Scientist: The site we want a nanobody to cover is chemically mixed: greasy side chains on the target's helices lie beside glutamine, asparagine and glycine, with acidic and basic residues around them. How does one small surface satisfy all of that? The target is ribonuclease VapC from bacteria, the toxin half of a toxin-antitoxin pair.
Target sequence: MLLPDINVWIALAFDSHLHHAAALKWFQTSNDLPLYFCRLTQQGFLRIATNPKAVGADAVTLNNAWSLYDQMLGDDRIVYKDEPKGIEPVWRRLTVDYKFSNKVWSDAYLAAFAIQGSLRLVSFDKGFAKFPDLQSQILS
Starting nanobody: EVQLVESGGGLVQAGGSLRLFCAASGFDIRVFSMAWLRQAPGKRREWVALITVTGLTRYADSVKDRFTISRDNAKNTVSLQMNSLKPEDTAIYFCARVFRKEVDLWGQGTQVTVSS

Predicted complex (target, then binder):
């Protein structure tokens, strides 16, 4: 059971993305199912898909971002998962050694979600490898 | 108004090539999976080719390596390149919009006839 990061979902959905070929190959060959969206990755996917600074001319309207998300979930390997109970103690533990970082909140949340849900996190960001107790797969 | 309009059908000799086009209006093909299906005389409609929102393509075994589905997001069109055509490829070809492995919007179809 896998929890793909926002960057994996974006790379998969946008064929102009630098990592599209790697994301698509991983998606075609992955045997560890389901592939979970959660609220944070859903929100992040919708936000990035509508941002021209992130996806350039491929940015879509808000209605089309919902259509794109619905089409992604049309694949029966892709499933939405609610937040597991007891995530906050794990999330607090993963952030205890950080002083000044507004970026760490979402990464640590996804790590905590994966740990508490017994999921493997999938990302292009090597920074996930340093979270304790996290099973991760880093794509390249 | 939401619709699909096919073009490019016609009569062609066996071994020849043909390219079908599907113009979408009222929606953006970029955010939908799109397909070609065909119906030969007296037969059921069958899947020919699929292109998903992720760019993944799938083909019926009978057309694999001869047919190529593609889309042009700028023109809002889907196309089907058909090479090495056989008399068995004779059918009405339909463009379709797909959700959860089901068609939710059909085109009117375009006739392709392959003579021996």
């Amino acid at each position: 059971m896998l929890l793909p990061d926002i960057n994996v979902w974006i790379a998969l959905a946008f064929d102009s993305h630098l990592h599209h070929a790697a994301a698509l190959k991983w998606f075609q060959t992955s045997n560890d199912l389901p592939l979970y969206f959660c609220r944070l990755t859903q929100q992040g996917f919708l936000r990035i898909a509508t941002n021209p600074k992130a996806v350039g001319a491929d940015a879509v309207t808000l209605n089309n971002a919902w259509s794109l998300y619905d089409q992604m979930l049309g694949d029966d390997r892709i499933v939405y998962k609610d937040e597991p109970k007891g995530i906050e103690p794990v999330w607090r533990r993963l952030t205890v050694d950080y002083k000044f970082s507004n970026k760490v909140w979402s990464d640590a949340y996804l790590a905590a979600f994966a740990i508490q849900g017994s999921l493997r996190l999938v990302s292009f960001d090597k920074g996930f490898a340093k979270f304790p107790d996290l099973q991760s797969q880093i794509l390249s | 108004e939401v619709q699909l309009v096919e073009s490019g059908g016609g009569l062609v000799q066996a071994g020849g090539s043909l390219r079908l086009f599907c113009a979408a209006s009222g929606f953006d093909i970029r955010v939908f999976s799109m397909a070609w299906l065909r119906q030969a005389p007296g037969k059921r409609r069958e899947w020919v080719a699929l292109i998903t929102v992720t760019g993944l393509t799938r083909y019926a075994d009978s057309v694999k390596d001869r047919f190529t589905i593609s889309r042009d997001n700028a023109k809002n069109t889907v196309s089907l390149q058909m090479n090495s055509l056989k008399p068995e490829d004779t059918a009405i070809y339909f463009c379709a919009r797909v959700f959860r492995k089901e068609v939710d919007l059909w085109g009117q179809g375009t006739q392709v006839t392959v003579s021996s």

Colleague: By matching each patch with its own kind of side chain. Numbering is sequential along each chain. In the binder, CDR1 contributes residues 28 to 33, CDR2 52 to 58 and CDR3 98 to 104. Structures and outcomes are all computed, not measured: each effect comes from how a structure prediction model scores the interface. Whether any design really binds is unknown.

Scientist: The starting design is the reference, then. Take T52R/L56I/R58K, all in CDR2. What do the old residues touch?

Colleague: Leu56 rests against the target's Leu24 and Gln28, while Thr52 and Arg58 have no steady partner. Computed binding goes down, so the reference stays. Ile56 keeps those contacts and adds Phe27, but Arg52 only grazes Gly74 and Asp75, and Lys58 finds nothing. Binder Phe32 also loses its place against Gln71. The contacts don't clearly explain the drop.

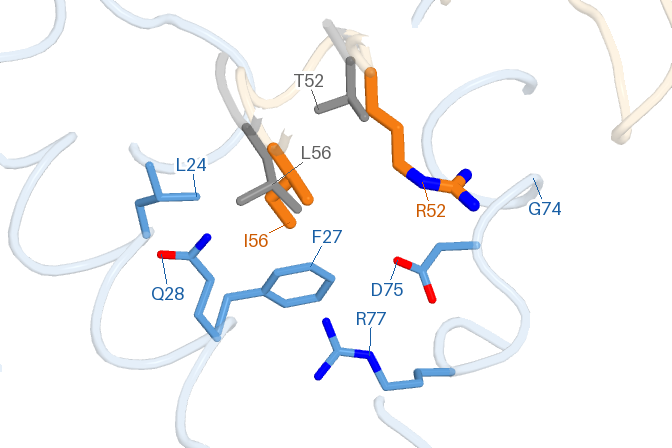
Close-up of L56I and T52R near the target's Leu24, Phe27, Gln28, Gly74, Asp75 and Arg77, with the old side chains gray, the new ones orange and the target blue. Only one of the repeated predictions is pictured each time, with dashes for its possible hydrogen bonds; the text counts only contacts that most of the models share.

Scientist: What about D28T/F32Y in CDR1? Asp28 just brushes the target's Asn64, and Phe32 sits against Gln71.

Colleague: Computed binding goes down sharply, and the reference is unchanged. Thr28 touches Asn64 as lightly as before, while Tyr32 has only a light touch on Gln71. Elsewhere, Ser33 loses its backbone hydrogen bond to Gln71 and Arg100 its contact with Gly74. Tyrosine's added polarity may suit position 32 poorly, though the two mutations aren't separated.

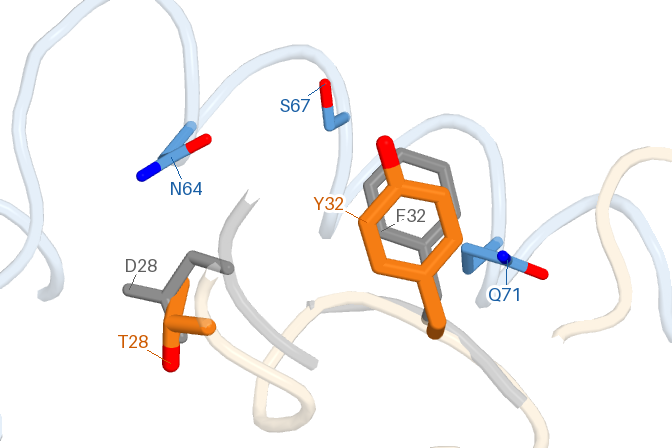
Close-up of F32Y and D28T near the target's Asn64, Ser67 and Gln71.

Scientist: Next, F32I/S33L/T54I. Ser33 hydrogen-bonds to Gln71 through both backbone and side chain. Thr54, in CDR2, lies against Leu12 and Met72, with a backbone hydrogen bond to His20.

Colleague: A large drop in computed binding; the reference holds. Ile54 gains Phe27 but gives up the His20 bond. Ile32 and Leu33 merely brush Gln71, and the CDR3 residues Val98 and Phe99 lose their contacts with it too. Arg71 of the binder gains a salt bridge with Asp15, which doesn't make up for this. A likely factor is that leucine's side chain cannot hydrogen-bond to Gln71.

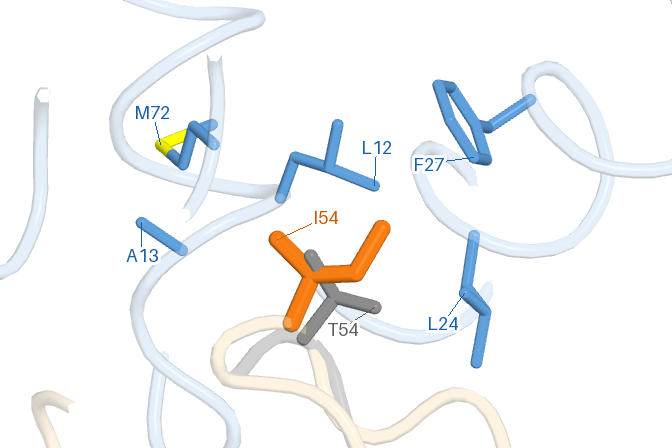
Close-up of T54I near the target's Leu12, Ala13, Leu24, Phe27 and Met72.

Scientist: Now D28S/V53Y/V98L. Val53 sits against Leu68 and Gln71, and Val98 makes a backbone hydrogen bond to Gln71.

Colleague: This candidate's computed binding goes down, so it isn't carried forward. Tyr53 adds Met72, Leu98 keeps the backbone bond, and Ser28 still only skims Asn64. There are new hydrogen bonds as well: Arg30 to the backbone of Ala13, Arg100 to the backbone of Asp70, and Val31's backbone to Gln71. But Ser33 loses both its bonds to Gln71, and Phe32 its packing there. Perhaps the bulkier tyrosine disturbs these neighbors; more contacts, in any case, don't mean a better prediction.

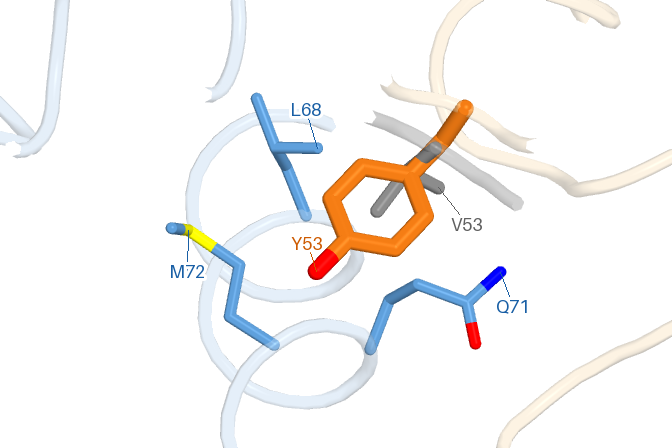
Close-up of V53Y near the target's Leu68, Gln71 and Met72.

Scientist: And F32L/F99K/K101T? In the reference, Phe99 covers Asp70 and Gln71, and Lys101 lightly touches Asp76.

Colleague: Computed binding goes far down. The model no longer places the binder with confidence, so there are no new contacts to interpret. Trading an aromatic ring for a charged chain at 99 is a plausible cause, but F32L and K101T come with it. The reference remains.

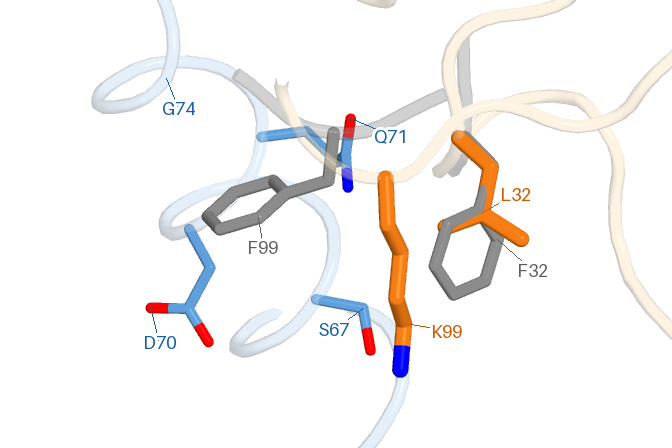
Close-up of F99K and F32L near the target's Ser67, Asp70, Gln71 and Gly74.

Scientist: Consider R30K/T54D/R100S. Arg30 lies against Phe14 and Asp58, Arg100 against Gly74, and Thr54 is as before.

Colleague: Again computed binding falls a long way, and the predicted interface is too uncertain to read. Asp54 would set a negative charge among greasy residues such as Leu12 and Met72, which may be costly. The reference is kept.

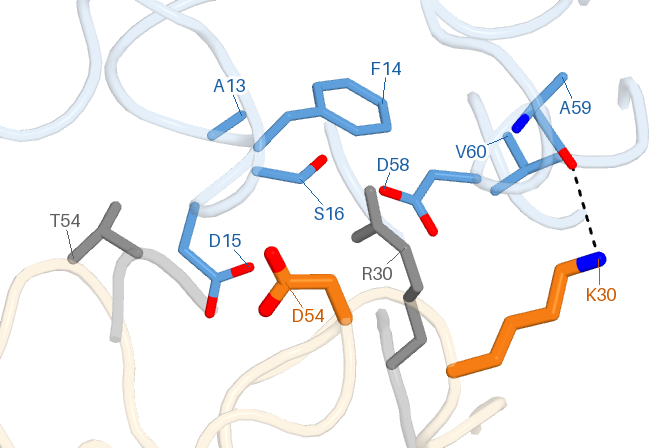
Close-up of R30K and T54D near the target's Ala13, Phe14, Asp15, Ser16, Asp58, Ala59 and Val60.

Scientist: S33N/T54I brings back a mutation we have already seen, with a different partner.

Colleague: Here computed binding goes up, and this candidate becomes the reference. Asn33 keeps both of Ser33's hydrogen bonds to Gln71 and also packs against it. Ile54 reaches Leu12, Leu24, Phe27 and Met72, at the price of the His20 bond. A greasy side chain probably suits that greasy pocket, though the pair isn't split.

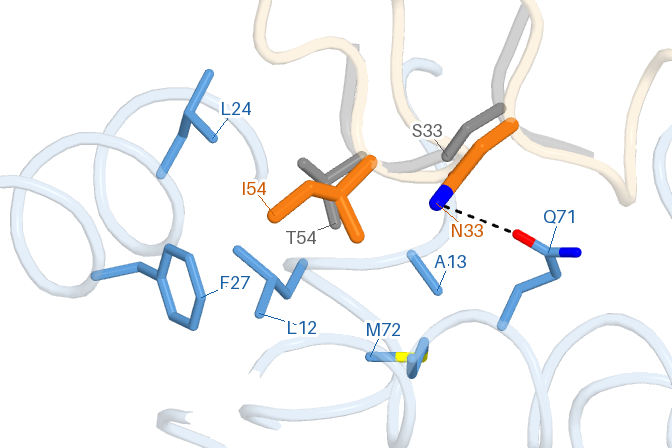
Close-up of T54I and S33N near the target's Leu12, Ala13, Leu24, Phe27, Gln71 and Met72.

Scientist: On that reference, G55S/T57I/V98T. Gly55 and Thr57 have no steady contact, and Val98 still offers its backbone bond to Gln71.

Colleague: Computed binding rises again, giving a new reference. Ser55 hydrogen-bonds to Asp15, Thr98 preserves the backbone bond, and Ile57 still touches nothing. Asp28 now hydrogen-bonds to Asn64, and Phe99 moves from Asp70 to Gly74, though Leu56 lets go of Phe27. A small polar side chain facing an acid is a reasonable explanation, but not an isolated one.

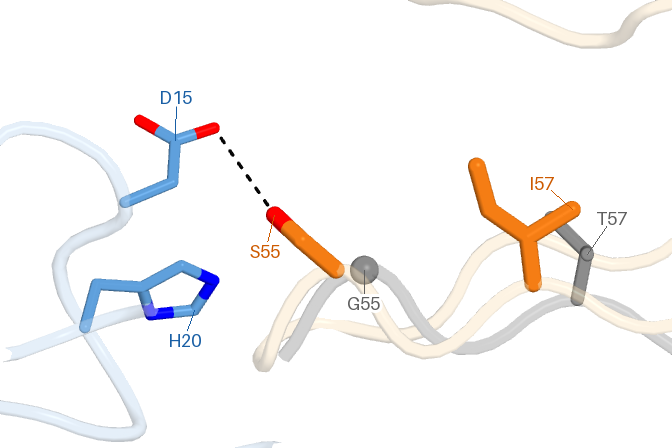
Close-up of G55S and T57I near the target's Asp15 and His20.

Scientist: Then F32L/V53L/S55P. That alters Phe32 on Gln71, Val53 on Leu68 and Gln71, and the new Ser55 bond to Asp15.

Colleague: Computed binding goes down steeply, with no reliable placement of the binder. Proline's side chain can't hydrogen-bond to Asp15, which may contribute, but three contact positions change together. The reference stands.

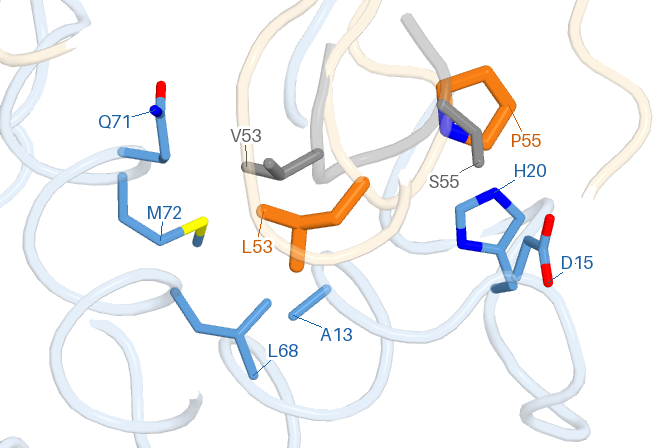
Close-up of V53L and S55P near the target's Ala13, Asp15, His20, Leu68, Gln71 and Met72.

Scientist: How does V31L/F32L/N33G do? Val31 sits among Asn64, Ser67 and Leu68, while Phe32 and Asn33 both engage Gln71.

Colleague: Much lower computed binding, so the reference stays put. Leu31 keeps only Asn64, and Leu32 and Gly33 hardly meet Gln71. Arg30 swaps its bond to Ala13's backbone for a salt bridge with Asp58, Asp28 loses Asn64, and Leu56 loses Leu24. Glycine has no side chain to replace asparagine's hydrogen bond, a likely part of the loss.

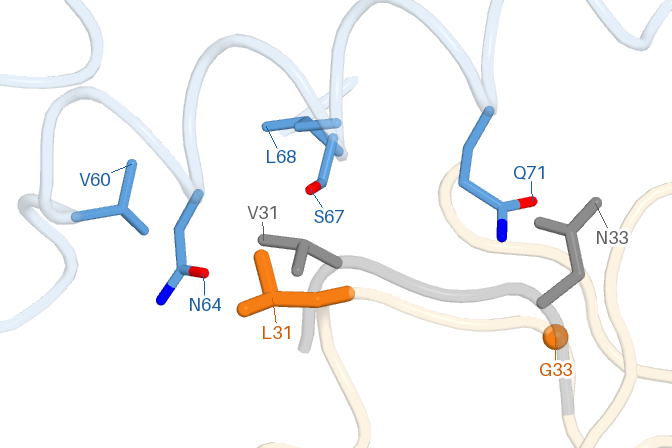
Close-up of V31L and N33G near the target's Val60, Asn64, Ser67, Leu68 and Gln71.

Scientist: D28G/N33D/I54F keeps an acid at 33 and a greasy residue at 54. The old residues are Asp28 bonded to Asn64, Asn33 on Gln71, and Ile54 in its greasy pocket.

Colleague: Computed binding still goes far down, and the reference is retained. Gly28 touches nothing. Asp33 holds its side-chain bond to Gln71 but loses the backbone one, and Phe32 slips off Gln71. Phe54 meets Leu12, Ala13, Phe27 and Met72 and regains the backbone bond to His20, yet misses Leu24. Asparagine's neutral side chain may suit Gln71 better than a charged one.

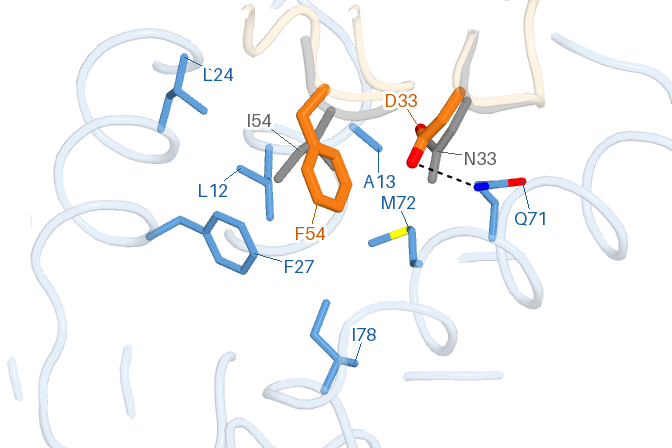
Close-up of I54F and N33D near the target's Leu12, Ala13, Leu24, Phe27, Gln71, Met72 and Ile78.

Scientist: F32N/S55G tests a polar residue in place of Phe32 on Gln71, and removes Ser55's side chain from Asp15.

Colleague: Computed binding goes down, less severely, and the reference doesn't change. Asn32 scarcely reaches Gln71, and Gly55 only brushes Leu24. Asn33 loses its backbone bond, and Phe99 shifts from Gly74 back to Asp70. Losing the ring at 32 and the hydroxyl at 55 could each matter.

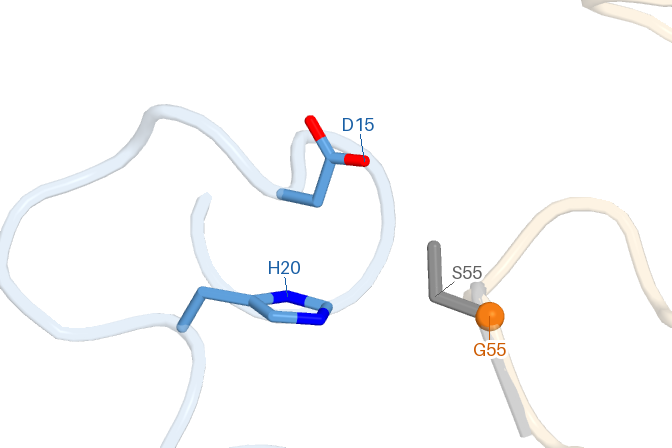
Close-up of S55G near the target's Asp15 and His20.

Scientist: And D28P/K101R? Asp28 bonds to Asn64, whereas Lys101 has no steady contact in this reference.

Colleague: Computed binding holds level, so the reference is not replaced. Pro28 packs against Asn64 instead of hydrogen-bonding, and Arg101 finds no partner. Packing may simply make up for the lost bond.

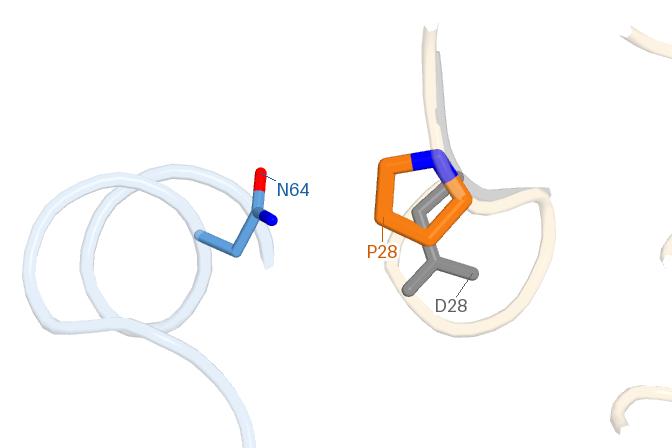
Close-up of D28P near the target's Asn64.

Scientist: D28S/V53I/F99N touches all three loops: Asp28 on Asn64, Val53 on Leu68 and Gln71, Phe99 on Gln71 and Gly74.

Colleague: Computed binding drops heavily, and the candidate is set aside. Ile53 actually gains Met72, but Ser28 just grazes Asn64, and Asn99 does little more with Asp70 and Gln71. The small polar side chain probably can't cover what the phenylalanine ring covers.

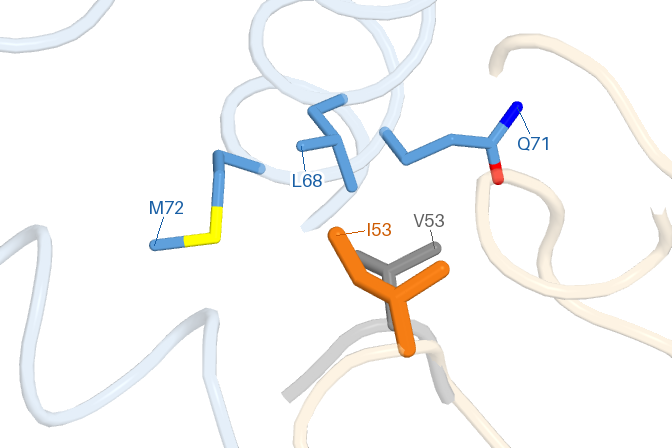
Close-up of V53I near the target's Leu68, Gln71 and Met72.

Scientist: I29V/R58Y/D104T changes three residues that have no steady contact with the target. Does it matter?

Colleague: It does: computed binding goes up, and this is the new reference. Tyr58 hydrogen-bonds to the target's Arg77, while Val29 and Thr104 remain without contacts. Leu56 regains Phe27, and Asn33 keeps its hydrogen bonds but not its packing. Arginine at 58 would face a like charge in Arg77; neutral tyrosine avoids that.

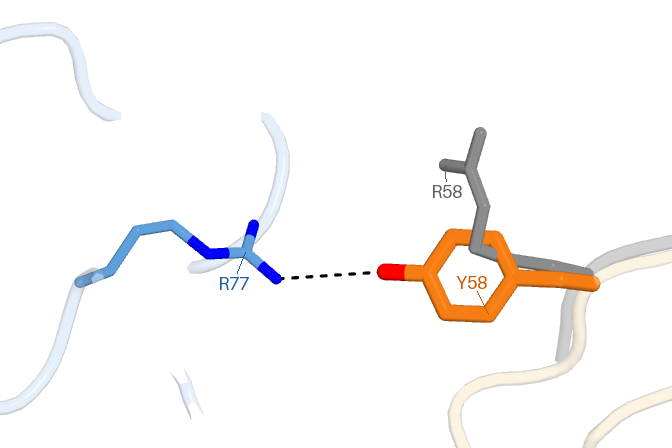
Close-up of R58Y near the target's Arg77.

Scientist: Then D28S/I54L/S55T, all conservative swaps. The old residues hold Asn64, the greasy pocket and Asp15.

Colleague: Computed binding goes down even so, and the reference remains. Ser28 only skims Asn64. Leu54 gains Ala13 but loses Leu24, and Thr55 packs against Asp15 without the hydrogen bond. Asn33 does pack on Gln71 again. The missing bond to Asp15 may be part of the cost.

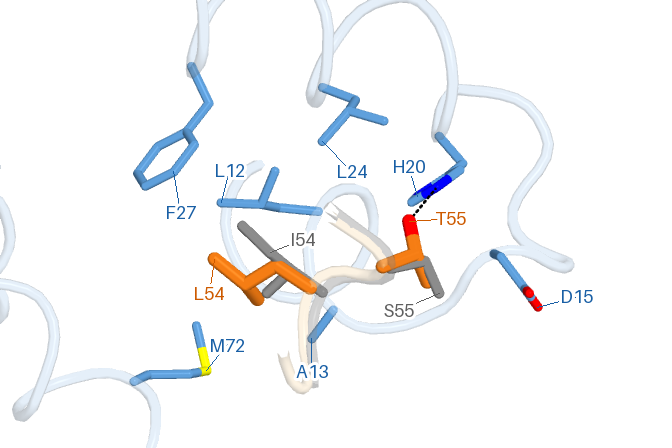
Close-up of I54L and S55T near the target's Leu12, Ala13, Asp15, His20, Leu24, Phe27 and Met72.

Scientist: V53K/Y58E/R100L alters charge at three places. Val53 and Tyr58 are as described; what does Arg100 do now?

Colleague: It hydrogen-bonds to Leu73's backbone, packs on Gly74 and forms a salt bridge with Asp76. With the three mutations, computed binding collapses and no trustworthy interface is predicted. Leucine can't form that salt bridge, a probable contributor among several. The reference is kept.

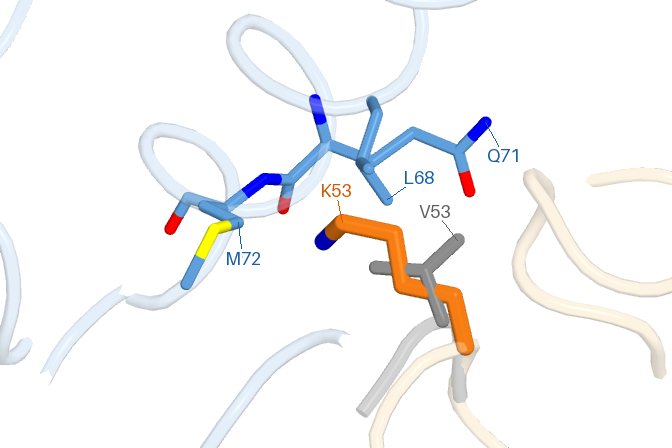
Close-up of V53K near the target's Leu68, Gln71 and Met72.

Scientist: So which design is the overall best?

Colleague: The reference set by I29V/R58Y/D104T, which also carries S33N/T54I and G55S/T57I/V98T. Its computed binding is far above the starting design's, and its predicted interface is confident.
Final design: EVQLVESGGGLVQAGGSLRLFCAASGFDVRVFNMAWLRQAPGKRREWVALITVISLIYYADSVKDRFTISRDNAKNTVSLQMNSLKPEDTAIYFCARTFRKEVTLWGQGTQVTVSS

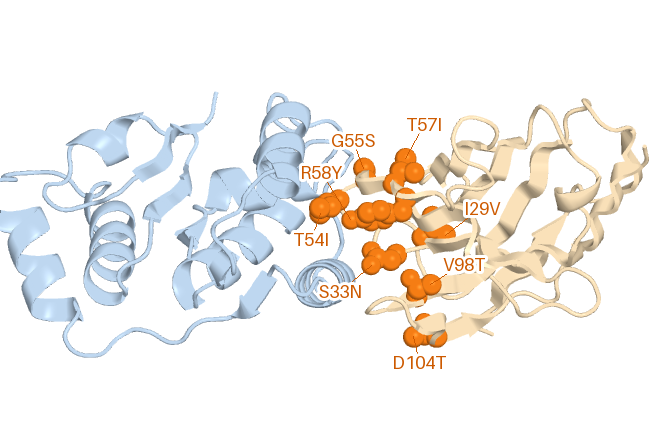
The whole final complex, with the target pale blue, the binder pale orange and the side chains that differ from the start shown as orange spheres.

Scientist: What does this target want from a binder, then?

Colleague: The predictions favor a central anchor on Gln71. Phe32 and Phe99 supply aromatic cover, Asn33 adds hydrogen bonds, and residue 98 gives a backbone bond that valine, threonine and leucine all can make. Every replacement tried for either phenylalanine lowers computed binding, though always in company. At 33, leucine, glycine and aspartate also appear only in candidates that do worse.

Beside that anchor, the target wants compact greasy residues: Val31 and Val53 near Leu68, and Ile54 among Leu12, Leu24, Phe27 and Met72. Larger or charged residues at 53 are best avoided, even when they add a contact. At 54, aspartate, phenylalanine and leucine all come with losses, while isoleucine appears in both a gain and a loss, so its partners matter.

The rim wants matched polarity: Ser55 for Asp15, Tyr58 for Arg77 and Arg100 for Asp76. Glycine, proline and threonine at 55 all accompany lower predictions. Position 28 looks more forgiving, since proline roughly equals aspartate there. Most mutations came in groups, so these are leanings, not proofs.